# Substitutions in a minibinder against PTS sugar transporter subunit IIB

The target is PTS sugar transporter subunit IIB from a Bacillota bacterium.

Target sequence: MYLILIQEECTLAIALIRIDDRLIHGQITTKWISHANANRIMIASDRVVNDKVRKSVVELTAPKNIKTEVVTVADAIEKLTGPLAGDSTRVFVITTGPDEVLALKEGGVKFEHFVIGNMGAMGKTDQATKVTKSVMLTDEDRADFKRLQELGVKCEIRVVPQDRPTDITRYL

Starting minibinder: SRAALLREYERLVREAREYFGRDARHVIEQAEGVDPGETRRELEYIERVLEAVLARFRRELEAAL

Folding the sequences together gives this model.
């Protein structure tokens, strides 16, 4: 009884964490999922959980053969910490911004790097500056990236897996 | 109420069209240097997803009435 209860807490192994405010689109299904060798997708974002349009987009675009879930950051932390469920689970984690990645790290999720695909193109603000074709940064975004770097996390821009990574530091 | 349900449906349709309009604009703005067939397939994909989202919202309204 007690051994079964203790062993029922499981984590999911992280294949990759990617910031992409376009969520799931053609590049994710054909290039990034294959590149990461992922067999599960997790959208970790309170913004998406609370946005019926975006949530519907995820539910309708997710690959049929891969378990996909939209969860709060708190739920993501719970699922991504603790004992591993097994060695075959590899989760592709998508967030919409660096604040969500920072919350995962501060919540105890173990990772040393993540990639940025798309930021700000879908929800531009008048306080954002465009640093690449796909990335816009606010001052709040810069602060979040700096805190991630202080925690030892490498932040790299890669739109497609074949791109040479660009360190975000030059834009902070 | 029926009127509240119709207002919510109209809001969701507007929000979906705005979301996908921005997505399509992004694809068009990135089209330089991309194979035109690839750009066309991306735009067709966006349209199919928009249609599916709108159909879902319509079915949800109909079920709620």
């Amino acid at each position: 009884m007690y051994l079964i209860l203790i062993q029922e807490e499981c984590t999911l192994a992280i294949a990759l964490i990617r910031i992409d405010d376009r969520l799931i689109h053609g590049q994710i299904t054909t290039k990034w999922i294959s590149h990461a060798n992922a067999n599960r997708i997790m959208i970790a974002s309170d913004r998406v959980v609370n946005d019926k349009v975006r949530k519907s987009v995820v539910e309708l675009t997710a690959p049929k053969n891969i378990k996909t879930e939209v969860v709060t950051v708190a739920d993501a932390i719970e699922k991504l910490t603790g004992p591993l469920a097994g060695d075959s689970t590899r989760v592709f984690v998508i967030t919409t911004g660096p604040d969500e990645v920072l919350a995962l790290k501060e919540g105890g999720v173990k990772f040393e790097h993540f990639v940025i695909g798309n930021m700000g193109a879908m929800g531009k603000t008048d306080q954002a500056t465009k640093v690449t074709k796909s990335v816009m940064l606010t001052d709040e975004d810069r602060a979040d990236f700096k805190r991630l770097q202080e925690l030892g996390v490498k932040c790299e821009i890669r739109v497609v897996p074949q791109d040479r990574p660009t360190d975000i530091t030059r834009y902070l | 109420s029926r009127a509240a349900l119709l207002r919510e449906y109209e809001r969701l349709v507007r929000e979906a069209r705005e979301y996908f309009g921005r997505d399509a604009r992004h694809v068009i703005e990135q089209a330089e240097g991309v194979d035109p067939g690839e750009t066309r397939r991306e735009l067709e994909y966006i349209e199919r997803v928009l249609e599916a989202v709108l159909a879902r919202f319509r079915r949800e309204l109909e079920a709620a009435l």

All structures here are computed models, so every effect on binding is a prediction, not a measurement.

## A52->S

The first template is the starting design, whose A52 on helix 2 grazes target L60. With A52->S, predicted binding is essentially unchanged. Serine makes the same marginal contact, suggesting that the position contributes little.

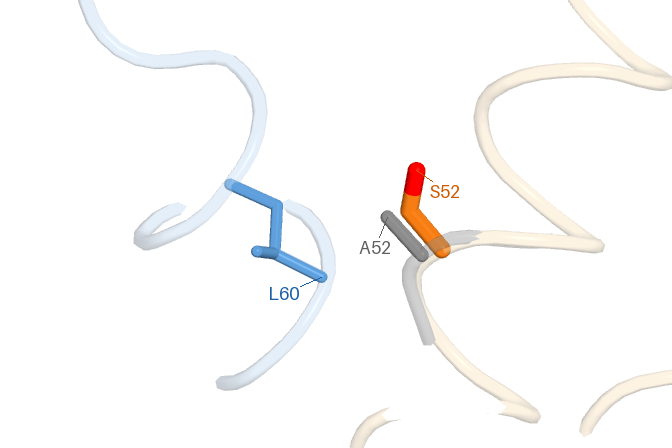
A52->S beside target L60, with the old side chain gray, the new one orange and target residues blue. Throughout, dashed lines are the polar contacts of just the one model drawn; the discussion ignores those that don't recur across predictions.

## A16->V, Y19->L, E42->H and Y45->A

On helix 1, binder A16 packs against target V53, and Y19 against target V53, R54, V57 and M122. On helix 2, E42 has no steady partner and Y45 brushes target T61. Predicted binding is greatly reduced, and no reliable pose emerges. Losing the ring at 19 may contribute, but the four effects cannot be separated.

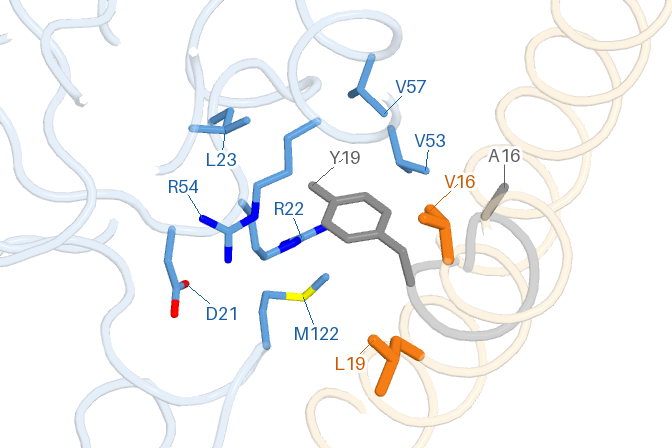
Y19->L and A16->V, overlaid on the template's pose, near target V53, R54, V57 and M122.

## V53->F

Binder V53, on helix 2, rests on target S56 and L60. The V53->F variant is a poorer predicted binder. The ring additionally reaches target V53, but binder F57 loses its packing on target K52, V53 and S56. The larger residue probably displaces its neighbor, and new contacts elsewhere do not compensate.

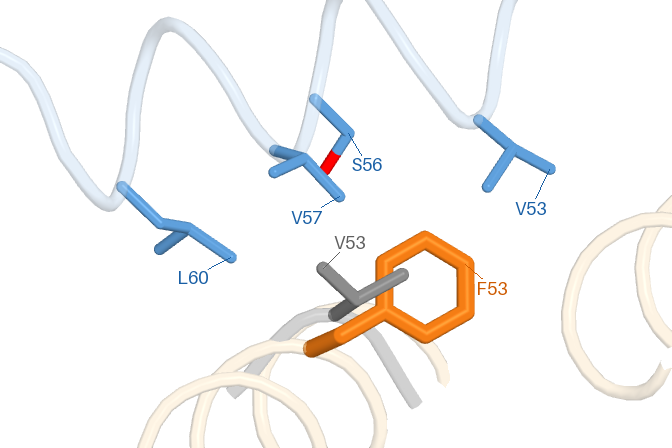
V53->F with target V53, S56, V57 and L60.

## R22->M

Binder R22, on helix 1, packs on target M122 and hydrogen-bonds to its backbone. R22->M leaves predicted binding about the same. Methionine retains only the packing, so the hydrogen bond appears dispensable.

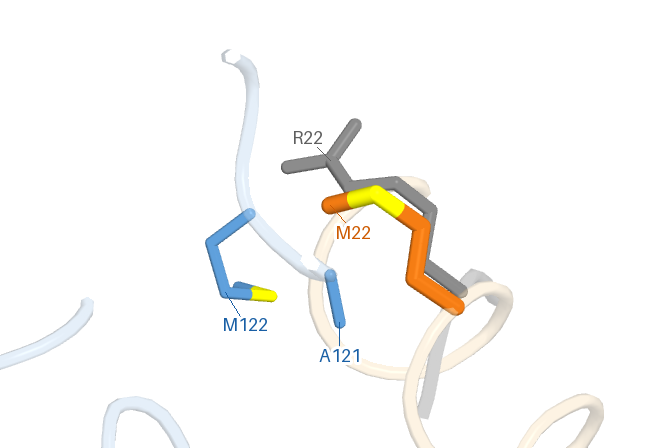
R22->M beside target A121 and M122.

## F20->Y, R22->L, E42->P and R56->K

Binder F20 lies against target V57, binder R22 meets target M122, and E42 lacks a stable contact. Binder R56 forms a salt bridge with target E59 and packs on L60. This combination is a far poorer predicted binder, with no dependable pose. Proline could disrupt helix 2, although no substitution is isolated.

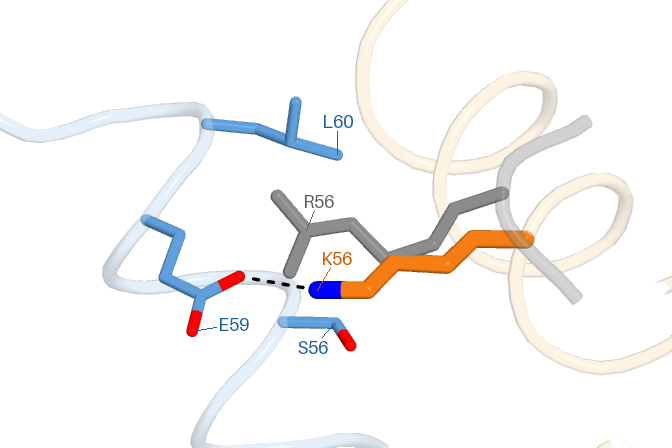
R56->K with target S56, E59 and L60.

## A16->P, D23->E, V49->D and F57->M

Binder A16 touches target V53, D23 meets target R22 and M122, V49 rests on target T61, and F57 covers target K52, V53 and S56. Predicted binding is sharply reduced, and the binder cannot be placed with confidence. A helical proline and a charge at a packing position are both plausible causes.

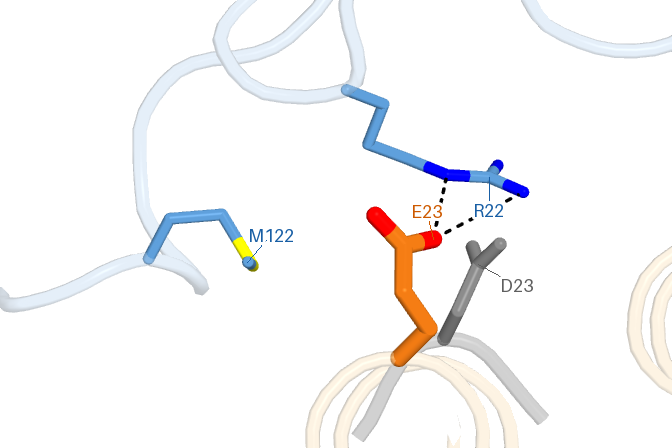
D23->E near target R22 and M122.

## F20->I

Binder F20, on helix 1, packs only on target V57. With F20->I, predicted binding is effectively unchanged. Isoleucine keeps this contact, suggesting that it needs no ring, although binder V53 loses target S56.

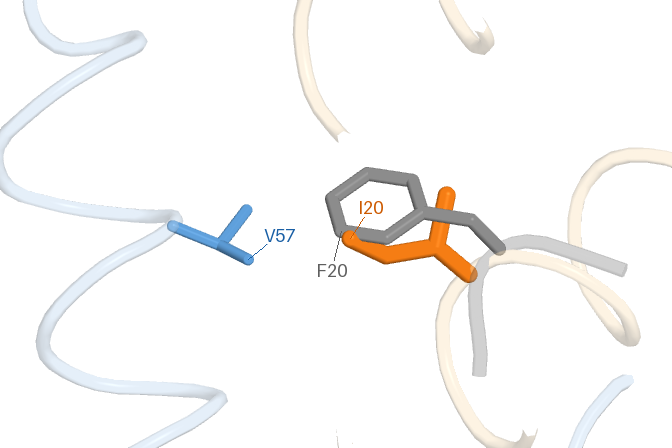
F20->I beside target V57.

## Y19->F

Binder Y19 lies against target V53, R54, V57 and M122. Y19->F gives a better predicted binder and becomes the template. Phenylalanine touches the same residues, so the contacts alone do not explain the gain. This largely nonpolar patch may suit a ring without a hydroxyl, which is costly to bury unpaired.

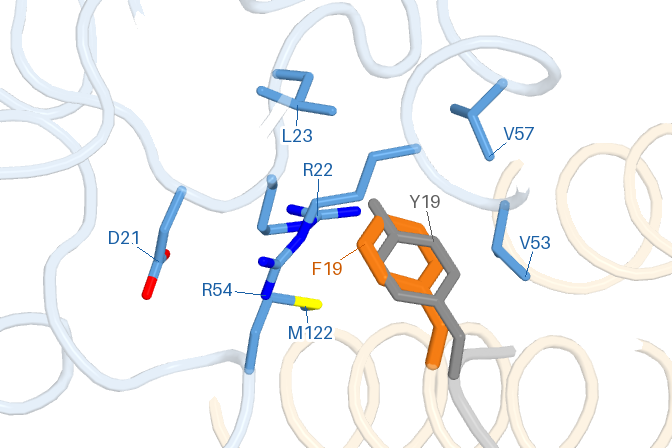
Y19->F among target residues including V53, R54, V57 and M122.

## E32->R

Binder E32, in the loop between the helices, lightly touches target K133. Predicted binding is reduced by E32->R. Arginine finds no steady partner, while binder F19 loses target V53 and H26 loses target A121. A positive charge near the lysine may shift the binder.

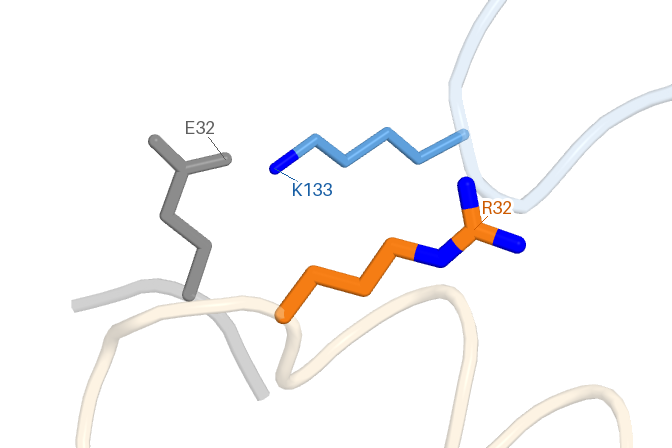
E32->R near target K133.

## L12->F, F20->L, R22->Y and E60->D

Binder L12 packs on target K52, with which E60 forms a salt bridge. Binder F20 and R22 contact target V57 and M122, respectively. The result is a poorer predicted binder. F12 adds target V53, L20 keeps target V57, and Y22 gains target D21 and R22, but the shorter D60 loses its bridge. That loss may matter, even though binder E8 now pairs with the lysine; no single cause is established.

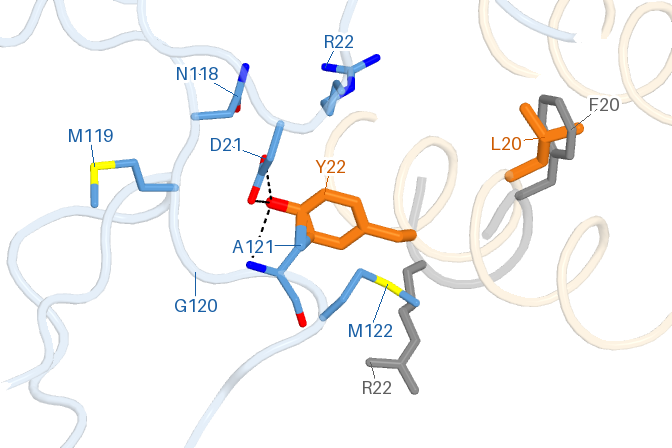
R22->Y and F20->L, with target residues including D21, R22 and M122.

## Q30->E, E32->R, E42->K and E60->Q

In the current template, binder Q30 and E32 skim target K133, with Q30 also near S134. Binder E42 and E60 form salt bridges with target R22 and K52, respectively. Predicted binding is severely reduced, leaving no trustworthy pose. Removing three acids that face basic residues probably spoils the charge match, and E32->R is already unfavorable alone.

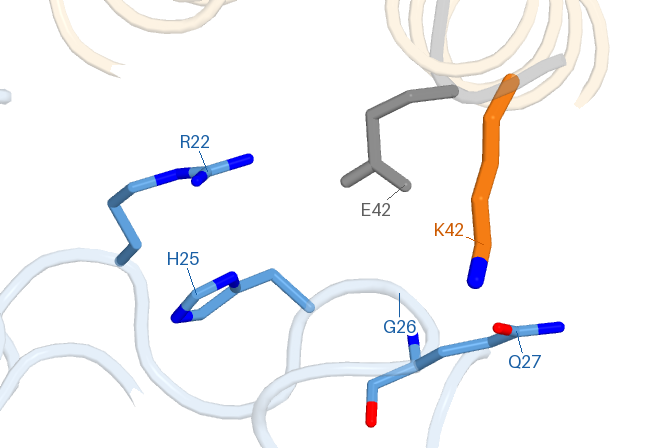
E42->K, overlaid on the template's pose, near target R22, H25, G26 and Q27.

## F20->M, R22->Q, E42->D and I46->R

Binder F20 and R22 contact target V57 and M122, while E42 pairs with target R22 and I46 grazes it. Predicted binding is roughly unchanged. M20 and Q22 preserve the packing, D42 loses the salt bridge, and R46 brings a like charge near target R22. Gains elsewhere, including a bridge from binder E32 to target K133, may offset these costs.

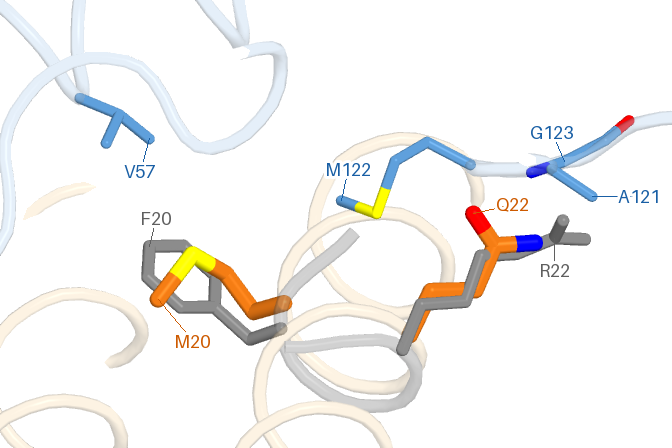
R22->Q and F20->M with target V57, A121, M122 and G123.

## R56->L

Binder R56, on helix 2, pairs with target E59 and lies across L60. R56->L makes a poorer predicted binder. Leucine loses both interactions and only brushes target S56, suggesting that arginine's reach and charge are useful here.

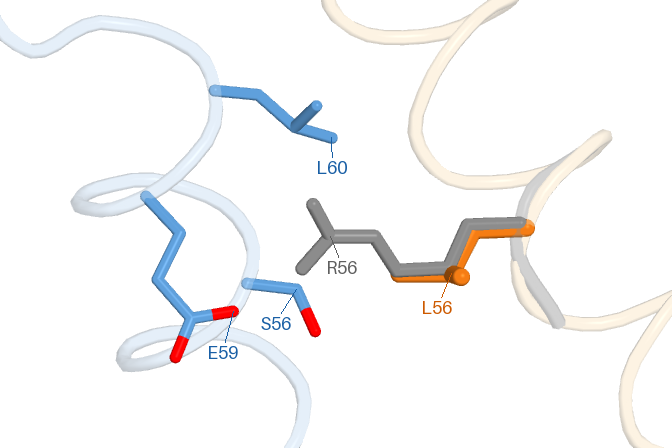
R56->L near target S56, E59 and L60.

## D23->N

Binder D23, on helix 1, forms a salt bridge with target R22 and packs on M122. After D23->N, predicted binding is much the same. Asparagine hydrogen-bonds to that arginine and packs on both residues, so a neutral polar group seems sufficient.

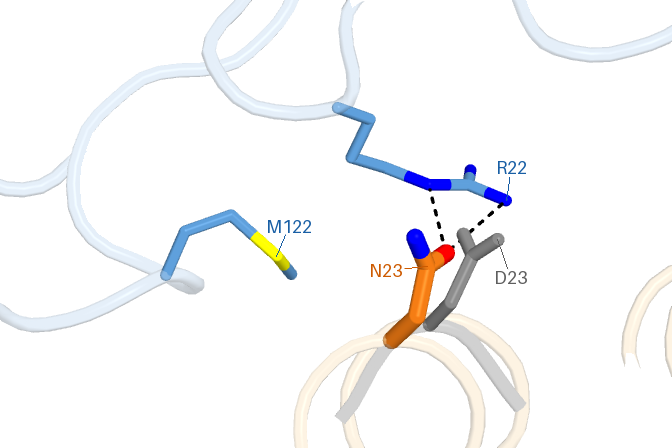
D23->N with target R22 and M122.

## F20->Q

The template's F20 rests on target V57. F20->Q leaves predicted binding largely unchanged. Glutamine scarcely reaches the valine, but binder V49 now packs on it, which may compensate.

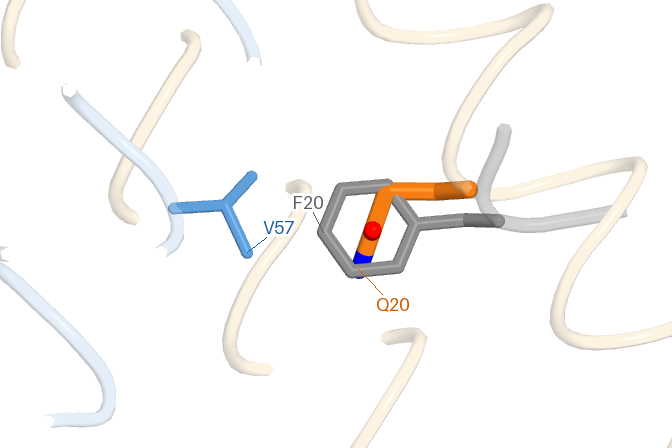
F20->Q beside target V57.

## L12->Y

Binder L12, on helix 1, packs along target K52. With L12->Y, predicted binding is reduced. Tyrosine keeps the contact, and binder E15 even ceases to sit near the like charge of target D51. The contacts offer no clear explanation, although the ring may fit less well.

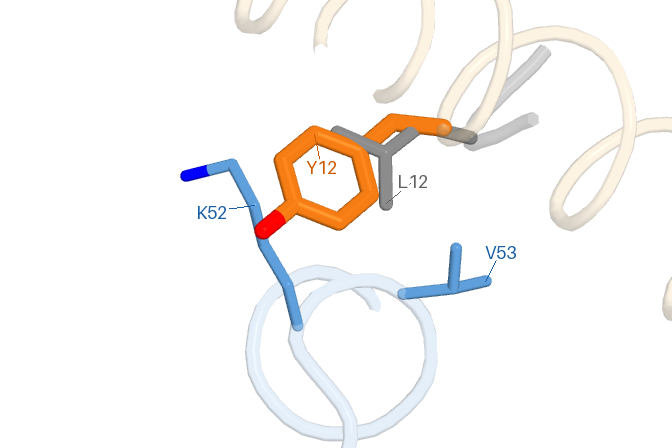
L12->Y near target K52 and V53.

## F20->M, R22->L, D23->N and Q30->N

Along helix 1, binder F20 contacts target V57, binder R22 meets target M122, D23 engages target R22 and M122, and Q30 skims target K133 and S134. This variant is a better predicted binder and becomes the template.

L22 packs on target M122, N23 hydrogen-bonds to target R22, and N30 packs on target K133. M20 only grazes target V57, against which binder V49 and V53 now pack. Closer packing by helix 2 may help, but no single substitution earns the credit: D23->N is neutral alone, and F20->M and R22->L also occur in neutral and much poorer combinations, respectively.

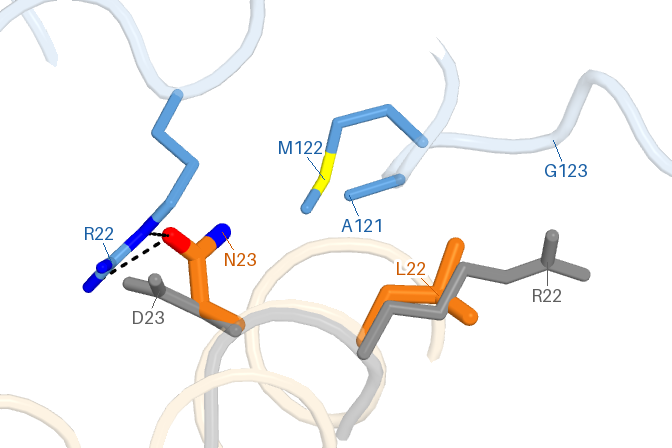
R22->L and D23->N with target R22, A121, M122 and G123.

## The final design

The best design overall carries Y19->F, F20->M, R22->L, D23->N and Q30->N. It is a better predicted binder than the starting design, with a confidently modeled interface.

Final sequence: SRAALLREYERLVREAREFMGLNARHVIENAEGVDPGETRRELEYIERVLEAVLARFRRELEAAL

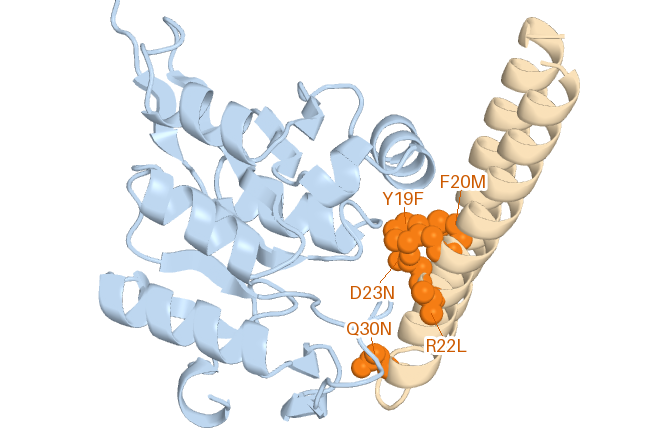
The final complex, with the target pale blue, the binder pale orange and side chains that differ from the start as orange spheres.

## What the target asks of a binder

The predictions favor nonpolar packing along the target helix from K52 to T61. Binder position 19 prefers phenylalanine to tyrosine against target R54, V57 and M122. Leucine at 12 and valine at 53 fare better than the aromatic replacements tried. Binder A16, V49 and F57 complete this surface, although none is tested alone.

Around it, the models favor arginine at binder position 56 for target E59 and retain glutamate at 60 for target K52. Position 23 accepts aspartate or asparagine toward target R22, which binder H26 also contacts, and N30 rests on target K133. Position 20 tolerates varied side chains, while 22 can pack on target M122 without a hydrogen bond.

The predictions argue against aromatic bulk at binder positions 12 and 53, leucine at 56 and arginine at 32. Helical prolines and the removal of several acids facing the target's basic residues are also best avoided, though that evidence comes only from combined substitutions.